Side-chain recognition between a nanobody and a DUF2249 domain-containing protein

The target is a DUF2249 domain-containing protein, or one domain of it: MSHNCSHPVISEGVYPFDARGVAKRFRHAAIFGALDALHPGETMRFCNDHDPLPLLSQINGHFGASVRIEYVQRNPGEIVIDFKVLT

The starting binder is a 126-residue nanobody: EVQLVESGGGLVQPGGSLRLSCAASGRTFSTDDMAWFRQAPGQEREFVAGITPDGDRILYADSVRGRFTNSRDNSKNTLYLQMNSLRAEDTAVYYCAALELTRRSRSGRLIVEFYWGQGTLVTVSS

This is the structural model for those sequences.
């Protein structure tokens, strides 16, 4: 099964989030609000066209160890990152 | 254990310059994405500049583009931030950060781990 964010695959506890489909004005709030809403064991599968280093640092700074960050795919133009809620 | 130690902060007048350094120890520097962040009192830590392991891609926050230059010297395990044309709004504690991408999950995915320095204070005031 594909995990392409343009054609999201719904897995138990894994929720796709495509930043390209969210207006820039709302993007930070939508990402952080969605992460806050997830329970331990759940994952946001974040999709973007560029490597979002500023966002990764902000998530790390805000959530710390409670959210683990993993690159699923780090290809140019096709960045897929799992934000795994651990606690 | 990874340690990042920033230096070069101080008091400077508007329009002045400072050069910040971040020395890394306890791990291979040359494989990390490196970044500078800053935090003013009462505000969230904000991204300033980032640089890839080989230095082929350098990113800047819009607020510093054209005034700050981010660079690295992998032979010295050191990250640099040259700050020119400083403004009062650049006053902050500046942090060095490393993104370690060497660990993999059981499924083979790259785990992102951050290491942060203690910070160095930059004050821009007349």
């Amino acid at each position: 099964m594909s995990h392409n964010c343009s054609h999201p695959v719904i897995s138990e506890g894994v929720y796709p989030f495509d930043a390209r489909g969210v207006a820039k004005r709302f993007r930070h709030a939508a990402i952080f609000g969605a992460l806050d809403a997830l329970h331990p064991g759940e994952t946001m599968r974040f999709c973007n066209d560029h490597d979002p280093l500023p966002l990764l640092s902000q998530i790390n700074g805000h959530f710390g160890a409670s959210v683990r960050i993993e690159y699923v795919q780090r290809n140019p133009g096709e960045i897929v990152i799992d934000f795994k809620v651990l606690t | 254990e990874v340690q990042l130690v920033e230096s070069g902060g101080g008091l400077v007048q508007p329009g002045g310059s400072l050069r910040l350094s971040c020395a890394a120890s306890g791990r291979t520097f040359s494989t990390d994405d490196m970044a500078w962040f800053r935090q003013a009192p009462g505000q969230e830590r904000e991204f300033v500049a980032g640089i890839t392991p080989d230095g082929d891609r350098i990113l800047y926050a819009d607020s510093v583009r054209g005034r700050f230059t981010n660079s690295r010297d992998n032979s010295k395990n050191t990250l640099y931030l040259q700050m020119n044309s400083l403004r009062a709004e650049d006053t902050a504690v500046y942090y060095c950060a490393a993104l370690e991408l060497t660990r993999r999950s059981r499924s083979g995915r790259l785990i992102v781990e951050f290491y942060w320095g203690q910070g160095t204070l930059v004050t821009v005031s007349s």

Residues are numbered sequentially along each chain, without an antibody numbering scheme. All structures and binding outcomes here are computed predictions, not experimental measurements.

The site combines a target helix, bearing Leu53, Pro54, Leu56, Ser57 and Asn60, with a strand running from Arg68 to Arg74. The binder's CDR3 loop pairs with the strand through backbone hydrogen bonds, while its framework residues lie against the helix. Each step is compared with the parent sequence, the best design so far.

1. Under Val112Trp, predicted binding is much worse. The binder's Val112, in CDR3, packs against the target's Ile69 and Tyr71 and shares a backbone hydrogen bond with Ile69. With tryptophan, no reliable complex emerges, perhaps because the indole is too bulky to let the backbones pair.

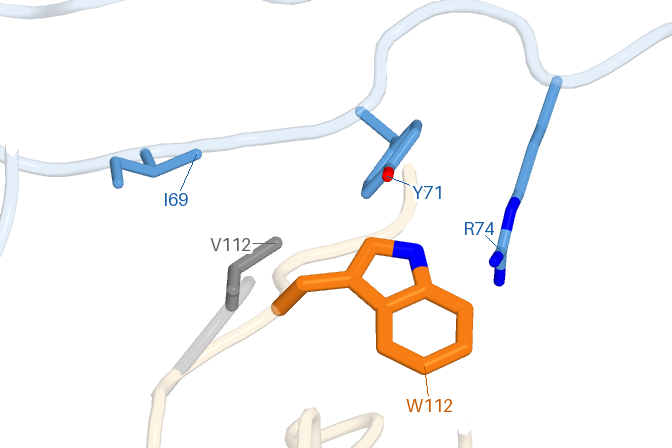
Val112Trp beside target Ile69, Tyr71 and Arg74, with the old side chain gray, the new one orange and target residues blue. In every panel, a dashed line is a polar contact in that particular model; only those that persist from model to model count as bonds in the text.

2. Assessed with Val112Ile, the binder is predicted to underperform the parent sequence. Isoleucine keeps valine's branching and adds only one carbon, yet its placement on the target is uncertain. The space beside the target's Ile69 and Tyr71 appears tightly limited.

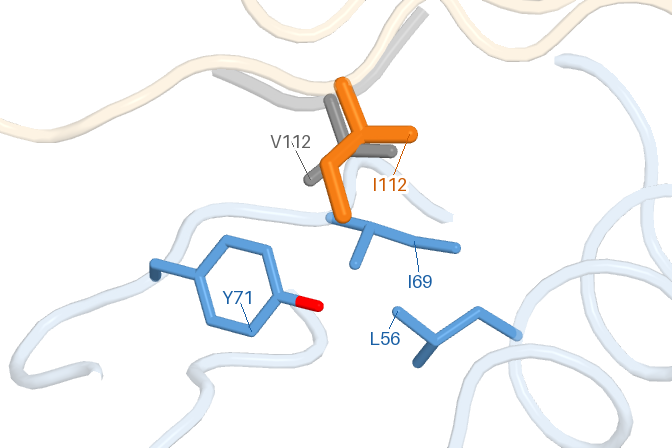
Val112Ile with target Leu56, Ile69 and Tyr71.

3. The variant combining Asp33Phe, Ile111Tyr and Phe114Ser is expected to bind better. In CDR1, residue 33 trades a salt bridge with the target's Arg74 for packing on Leu53, Pro54 and Ser57. In CDR3, Tyr111 covers the target's Arg68 and Glu70 as isoleucine did, while Ser114 gives up packing on the helix and hydrogen-bonds to Asn60. The binder's Leu99 also gains helix contacts, although its Phe47 leaves Pro54. Covering nonpolar surface while satisfying an amide plausibly helps, but no single replacement can be credited. This variant becomes the parent sequence.

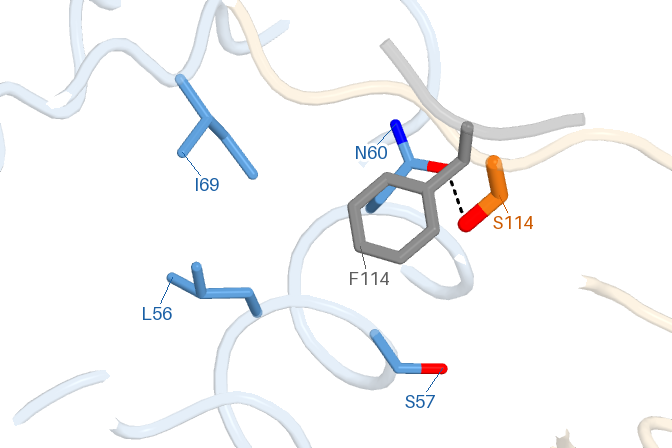
Phe114Ser with target Leu56, Ser57, Asn60 and Ile69.

4. The model suggests that Arg104Lys, Leu110Met and Tyr111Phe, all in CDR3, together leave affinity much lower. Lys104 does not maintain the arginine's salt bridge to the target's Glu70. Met110 and Phe111 keep their predecessors' strand contacts, while contacts along the helix rearrange. The lost bridge may matter, but this step does not isolate it.

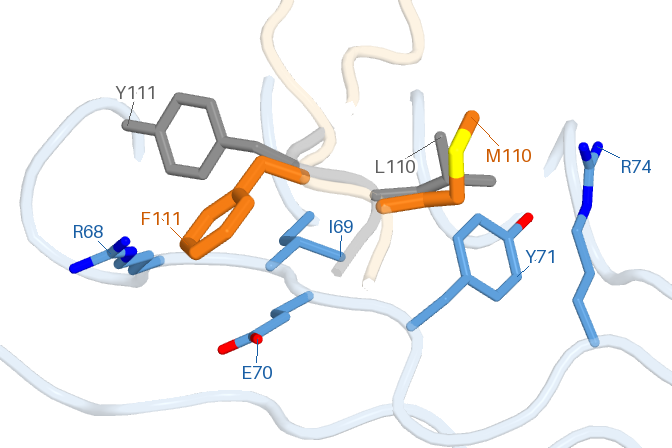
Leu110Met and Tyr111Phe along target residues Arg68 to Tyr71, with Arg74.

5. With Val112Leu, modelled binding is much worse. In the present parent, valine nestles among the target's Leu56, Ile69 and Tyr71, where helix meets strand. Leucine is also hydrophobic but reaches farther, and the complex becomes uncertain, again suggesting a limit on size.

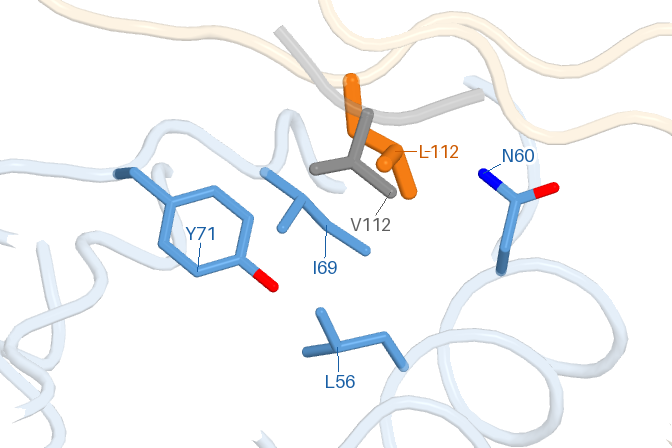
Val112Leu with target Leu56, Asn60, Ile69 and Tyr71.

6. Carrying Leu59Met, Leu101Ile and Arg109Val, the binder falls far below the parent sequence in predicted binding. Met59 in CDR2 still touches the target's Pro54, and Ile101 in CDR3 still touches Tyr71. Val109, also in CDR3, packs on the target's Glu70 but cannot form arginine's salt bridges to Glu70 and Asp82. The binder shifts and sheds several helix contacts, possibly for want of that charged anchor.

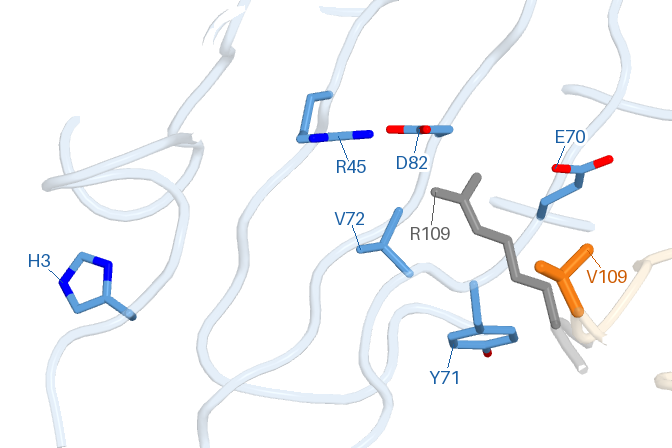
Arg109Val with nearby target residues, including Arg45, Glu70 and Asp82.

7. The Leu99Val, Leu101Phe and Arg109Tyr variant is expected to bind much more weakly. No dependable binding geometry is found. Valine shortens a CDR3 side chain that reached the target's Leu53, Leu56 and Ser57, phenylalanine adds bulk beside Tyr71, and tyrosine removes the charge at 109. Any of these could be responsible.

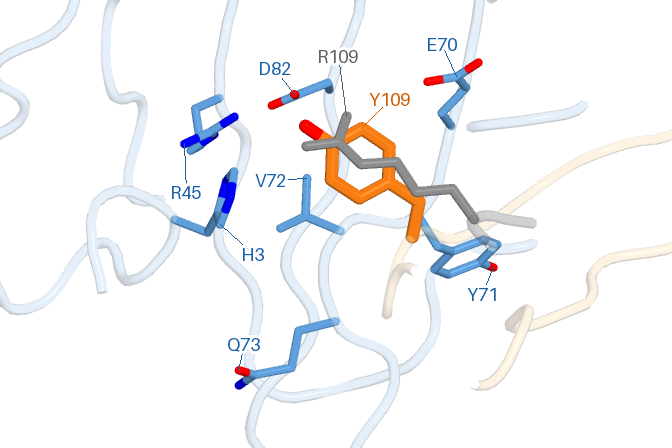
Arg109Tyr near target Arg45, Glu70 and Asp82, with the variant superposed on the parent's pose.

8. The model suggests that Val112Tyr lowers affinity sharply, and it cannot settle the binder on the target. A ring might seem a natural partner for the target's Tyr71, but tyrosine probably overfills the recess that valine occupies.

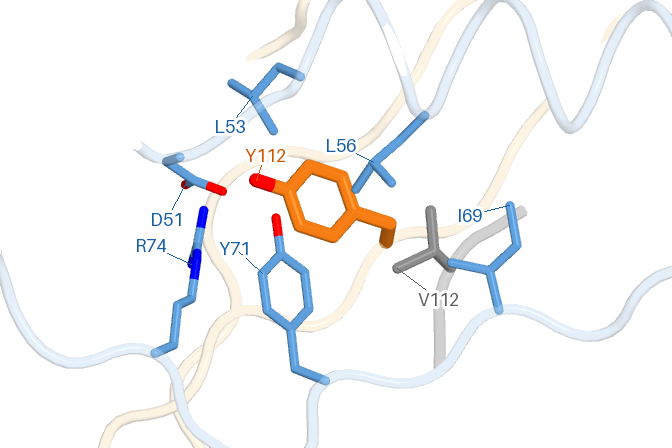
Val112Tyr near target Leu56, Ile69 and Tyr71, overlaid on the parent's pose.

9. Under Ser114Asp, predicted binding is much worse. Serine hydrogen-bonds to the target's Asn60, and the aspartate variant has no well-defined pose. A carboxylate cannot donate a hydrogen bond as a hydroxyl can and is costlier to strip of water, which may explain the loss.

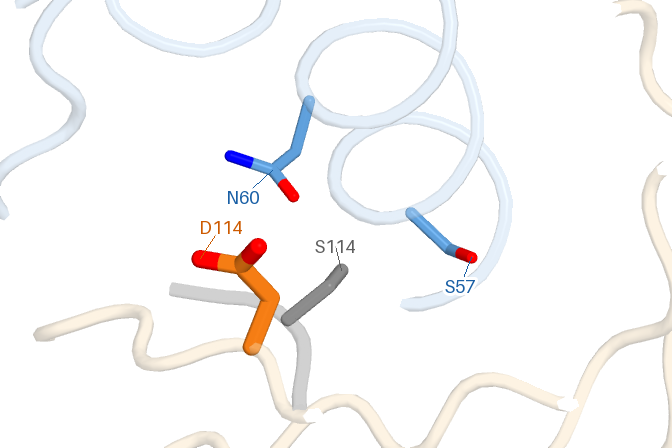
Ser114Asp with target Ser57 and Asn60, overlaid on the parent's pose.

10. Assessed with Tyr111Glu, the binder is predicted to do far worse than the parent sequence. Tyrosine lies across the target's Arg68 and Glu70, whereas glutamate yields no trustworthy complex. It could in principle pair with Arg68, but lost packing and repulsion from Glu70 may outweigh that attraction.

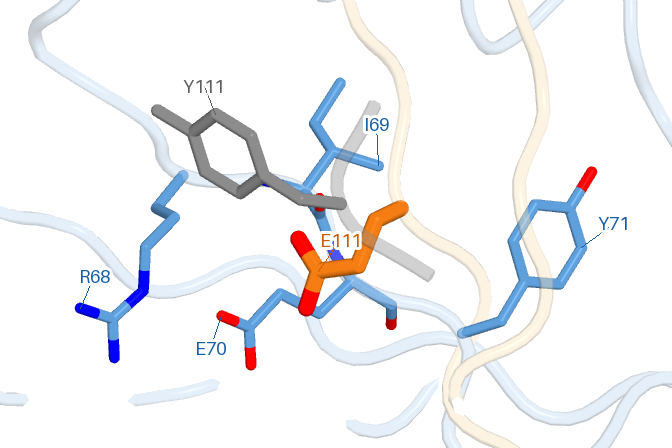
Tyr111Glu beside target residues Arg68 to Tyr71, superposed on the parent's pose.

11. The variant with Leu110Tyr, Tyr111Gly and Glu113Arg is expected to bind much less well. Tyr110 preserves the packing and backbone bond with the target's Tyr71, and CDR3 residue 113 only grazes Asn60 with either charge. Gly111 leaves the strand largely uncovered, and helix contacts rearrange. Lost packing and a more flexible backbone are plausible causes, though the replacements are not separated.

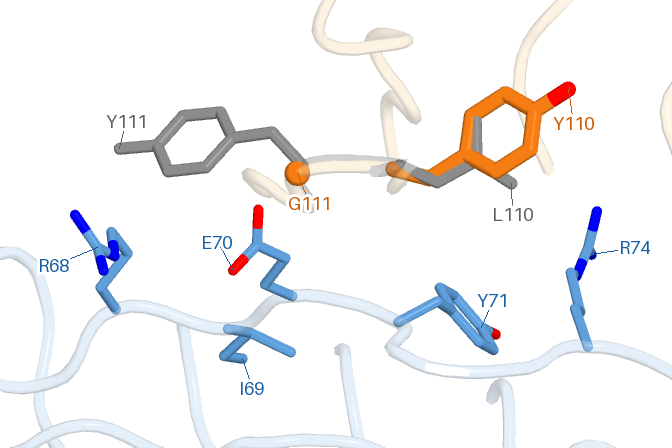
Leu110Tyr and Tyr111Gly along target residues Arg68 to Tyr71, with Arg74.

12. The model suggests that Leu99Pro leaves affinity far lower, with no convincing docked arrangement. Leucine spans the target's Leu53, Leu56 and Ser57. Proline lacks that reach and constrains the backbone, so it may disturb both the packing and the shape of CDR3.

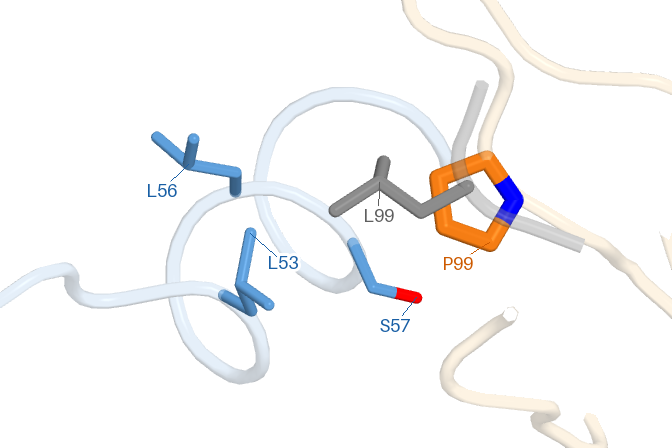
Leu99Pro with target Leu53, Leu56 and Ser57.

13. Under Leu110Met, Tyr111Ile and Ser114Phe, computed binding is much worse, and the pose is unresolved. Two replacements restore starting residues, removing the ring over the target's Arg68 and Glu70 and the hydroxyl beside Asn60. The third alters the side chain against Tyr71. Their separate effects are unknown.

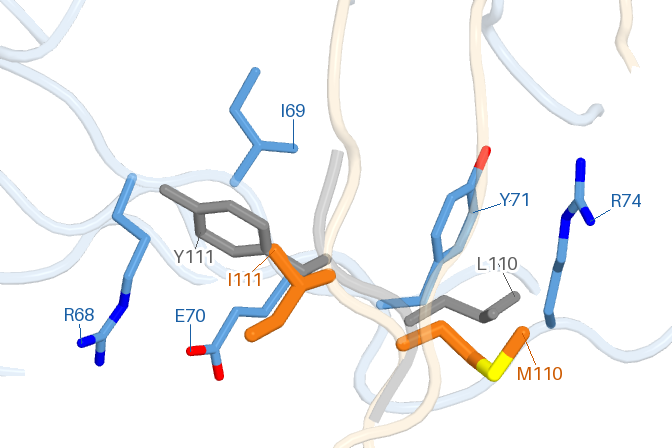
Leu110Met and Tyr111Ile along target residues Arg68 to Tyr71, with Arg74.

14. With Arg109Glu, the binder is predicted to trail the parent sequence by a wide margin and cannot be placed reliably. Arginine bridges the target's Glu70 and Asp82, despite the like charge of the target's Arg45 nearby. Reversing the charge probably turns attraction to the acidic pair into repulsion.

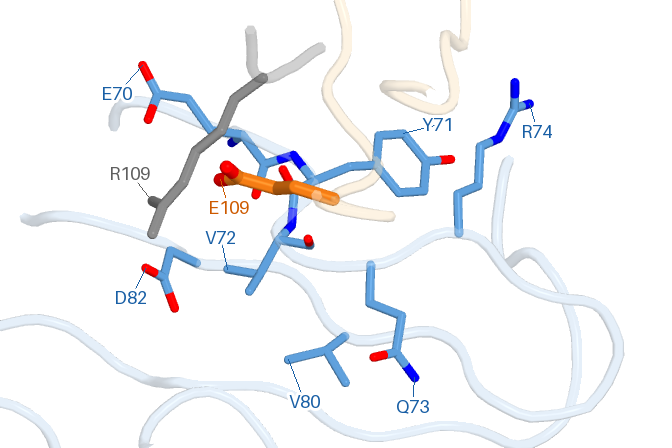
Arg109Glu near target Glu70, Val72 and Asp82, overlaid on the parent's pose.

15. The Phe33Asp, Arg109Thr and Ser114Phe variant is expected to bind far more weakly. Asp33 regains its salt bridge to the target's Arg74, but leaves the helix and sits near the like-charged Asp51. Phe114 again packs on the helix in place of hydrogen bonding, and Thr109 only brushes the strand. The binder's Tyr111 gains a hydrogen bond to Glu70, but its Leu99 loses Leu53 and Leu56. The gains apparently fail to repay the lost packing and salt bridges.

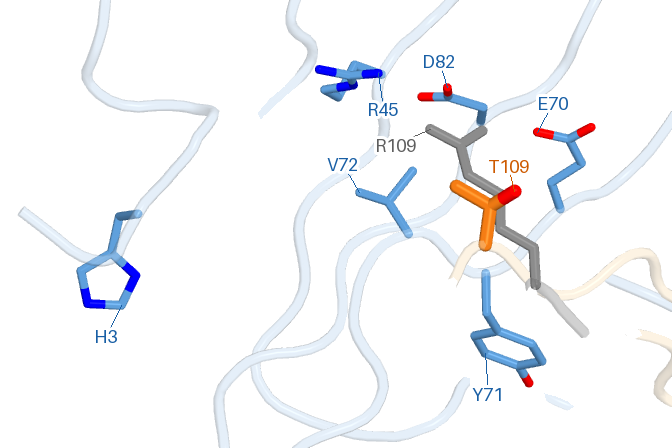
Arg109Thr with nearby target residues, including Arg45, Glu70 and Asp82.

16. The model suggests that Leu101Ile alone leaves affinity higher than before. Both isomers pack against the target's Tyr71, so the contacts do not explain the gain; branching nearer the backbone may improve the fit or steady the loop. The loss in step 6 therefore probably arose from the accompanying replacements. This variant becomes the parent sequence.

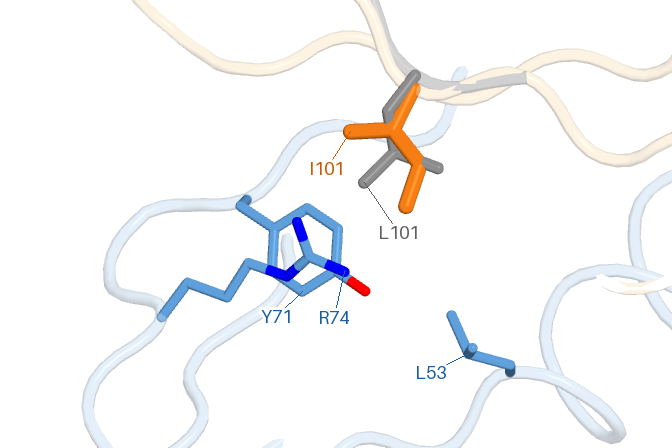
Leu101Ile with target Leu53, Tyr71 and Arg74.

17. Under Phe33Val, Ile101Ser and Ser114Ile, predicted binding is much worse, and no clear complex forms. The replacements shrink the cover over the target's Leu53 and Pro54, put a small polar group beside Tyr71, and remove the hydroxyl facing Asn60. Each could contribute.

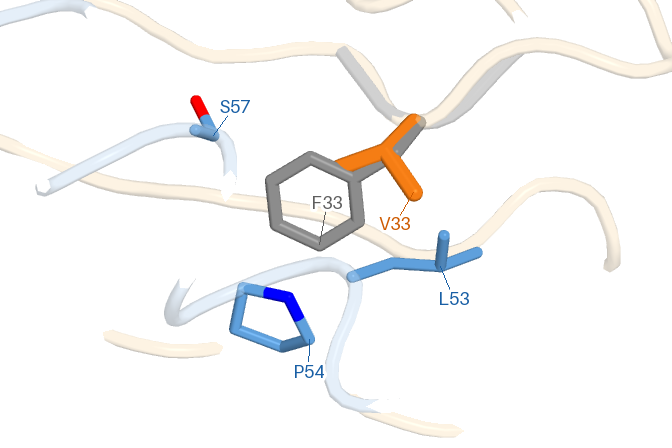
Phe33Val with target Leu53, Pro54 and Ser57, superposed on the parent's pose.

18. Assessed with Arg109Met, the binder is predicted to underperform the parent sequence greatly, and its position is uncertain. Methionine offers a long, flexible chain but no charge for the target's Glu70 and Asp82. Together with step 14, this suggests that the salt bridges matter more than length alone.

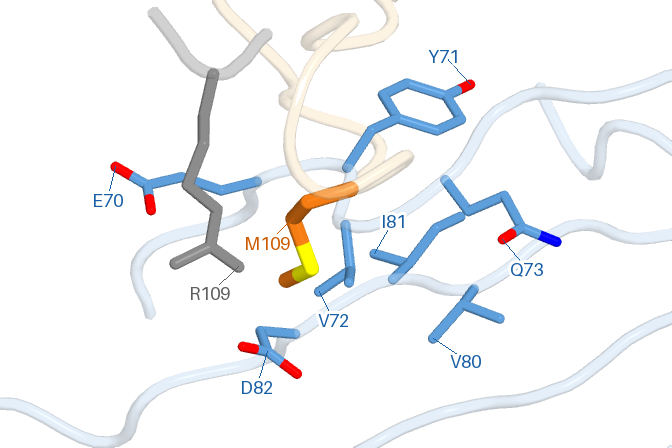
Arg109Met near target Glu70, Val72 and Asp82, overlaid on the parent's pose.

19. The variant with Arg109Tyr, Leu110Phe and Ser114Asp is expected to bind much worse, again without a credible pose. It gives up the salt bridges at 109, enlarges the side chain against the target's Tyr71, and repeats the aspartate that fared poorly in step 9. The effect of Phe110 cannot be distinguished.

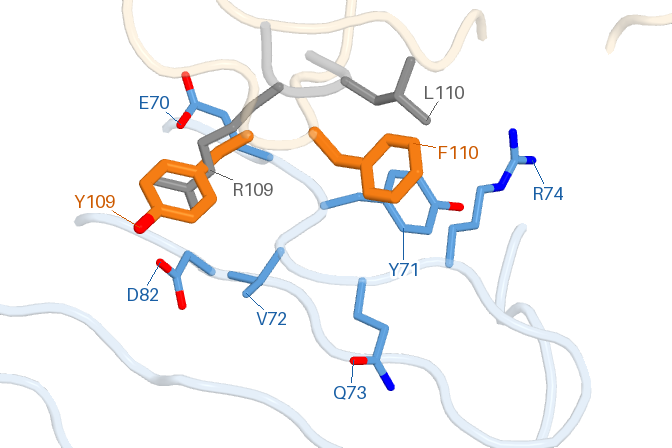
Leu110Phe and Arg109Tyr near target Glu70, Tyr71 and Asp82, superposed on the parent's pose.

The best design overall comes from step 16 and carries Asp33Phe, Leu101Ile, Ile111Tyr and Phe114Ser. It is predicted to bind far better than the starting nanobody, with moderate confidence in the interface.

Its sequence is: EVQLVESGGGLVQPGGSLRLSCAASGRTFSTDFMAWFRQAPGQEREFVAGITPDGDRILYADSVRGRFTNSRDNSKNTLYLQMNSLRAEDTAVYYCAALEITRRSRSGRLYVESYWGQGTLVTVSS

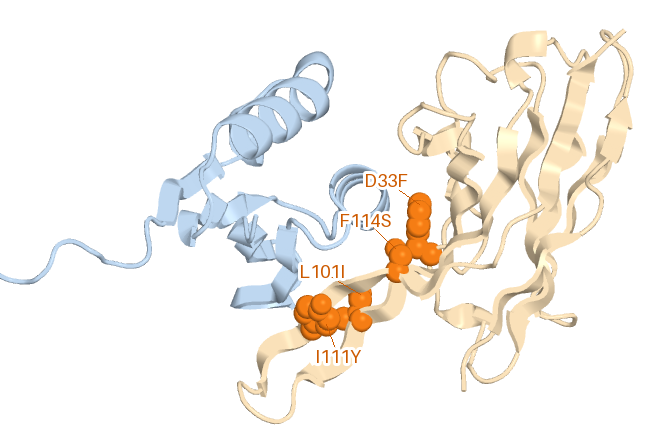
The final complex, with the target pale blue, the binder pale orange and side chains that differ from the start as orange spheres.

Along the target's strand, the predictions favor backbone pairing of binder residues 110 and 112 with Tyr71 and Ile69. Position 112 suits a compact valine, and every larger residue tried fares worse. Position 109 calls for arginine, facing the target's Glu70 and Asp82. Isoleucine is preferred to leucine at 101 against Tyr71, while Tyr111 supplies a broad surface over Arg68 and Glu70. Leu110 is retained, though never varied alone.

On the target's helix, the predictions favor hydrophobic cover of Leu53, Pro54 and Leu56 by the binder's Phe33 and Leu99, with a small hydroxyl side chain at 114 for Asn60. The support for Phe33, Tyr111 and Ser114 comes mainly from their joint introduction. The changes to avoid are added bulk at 112, loss of the positive charge at 109, acidic residues at 111 or 114, and proline at 99.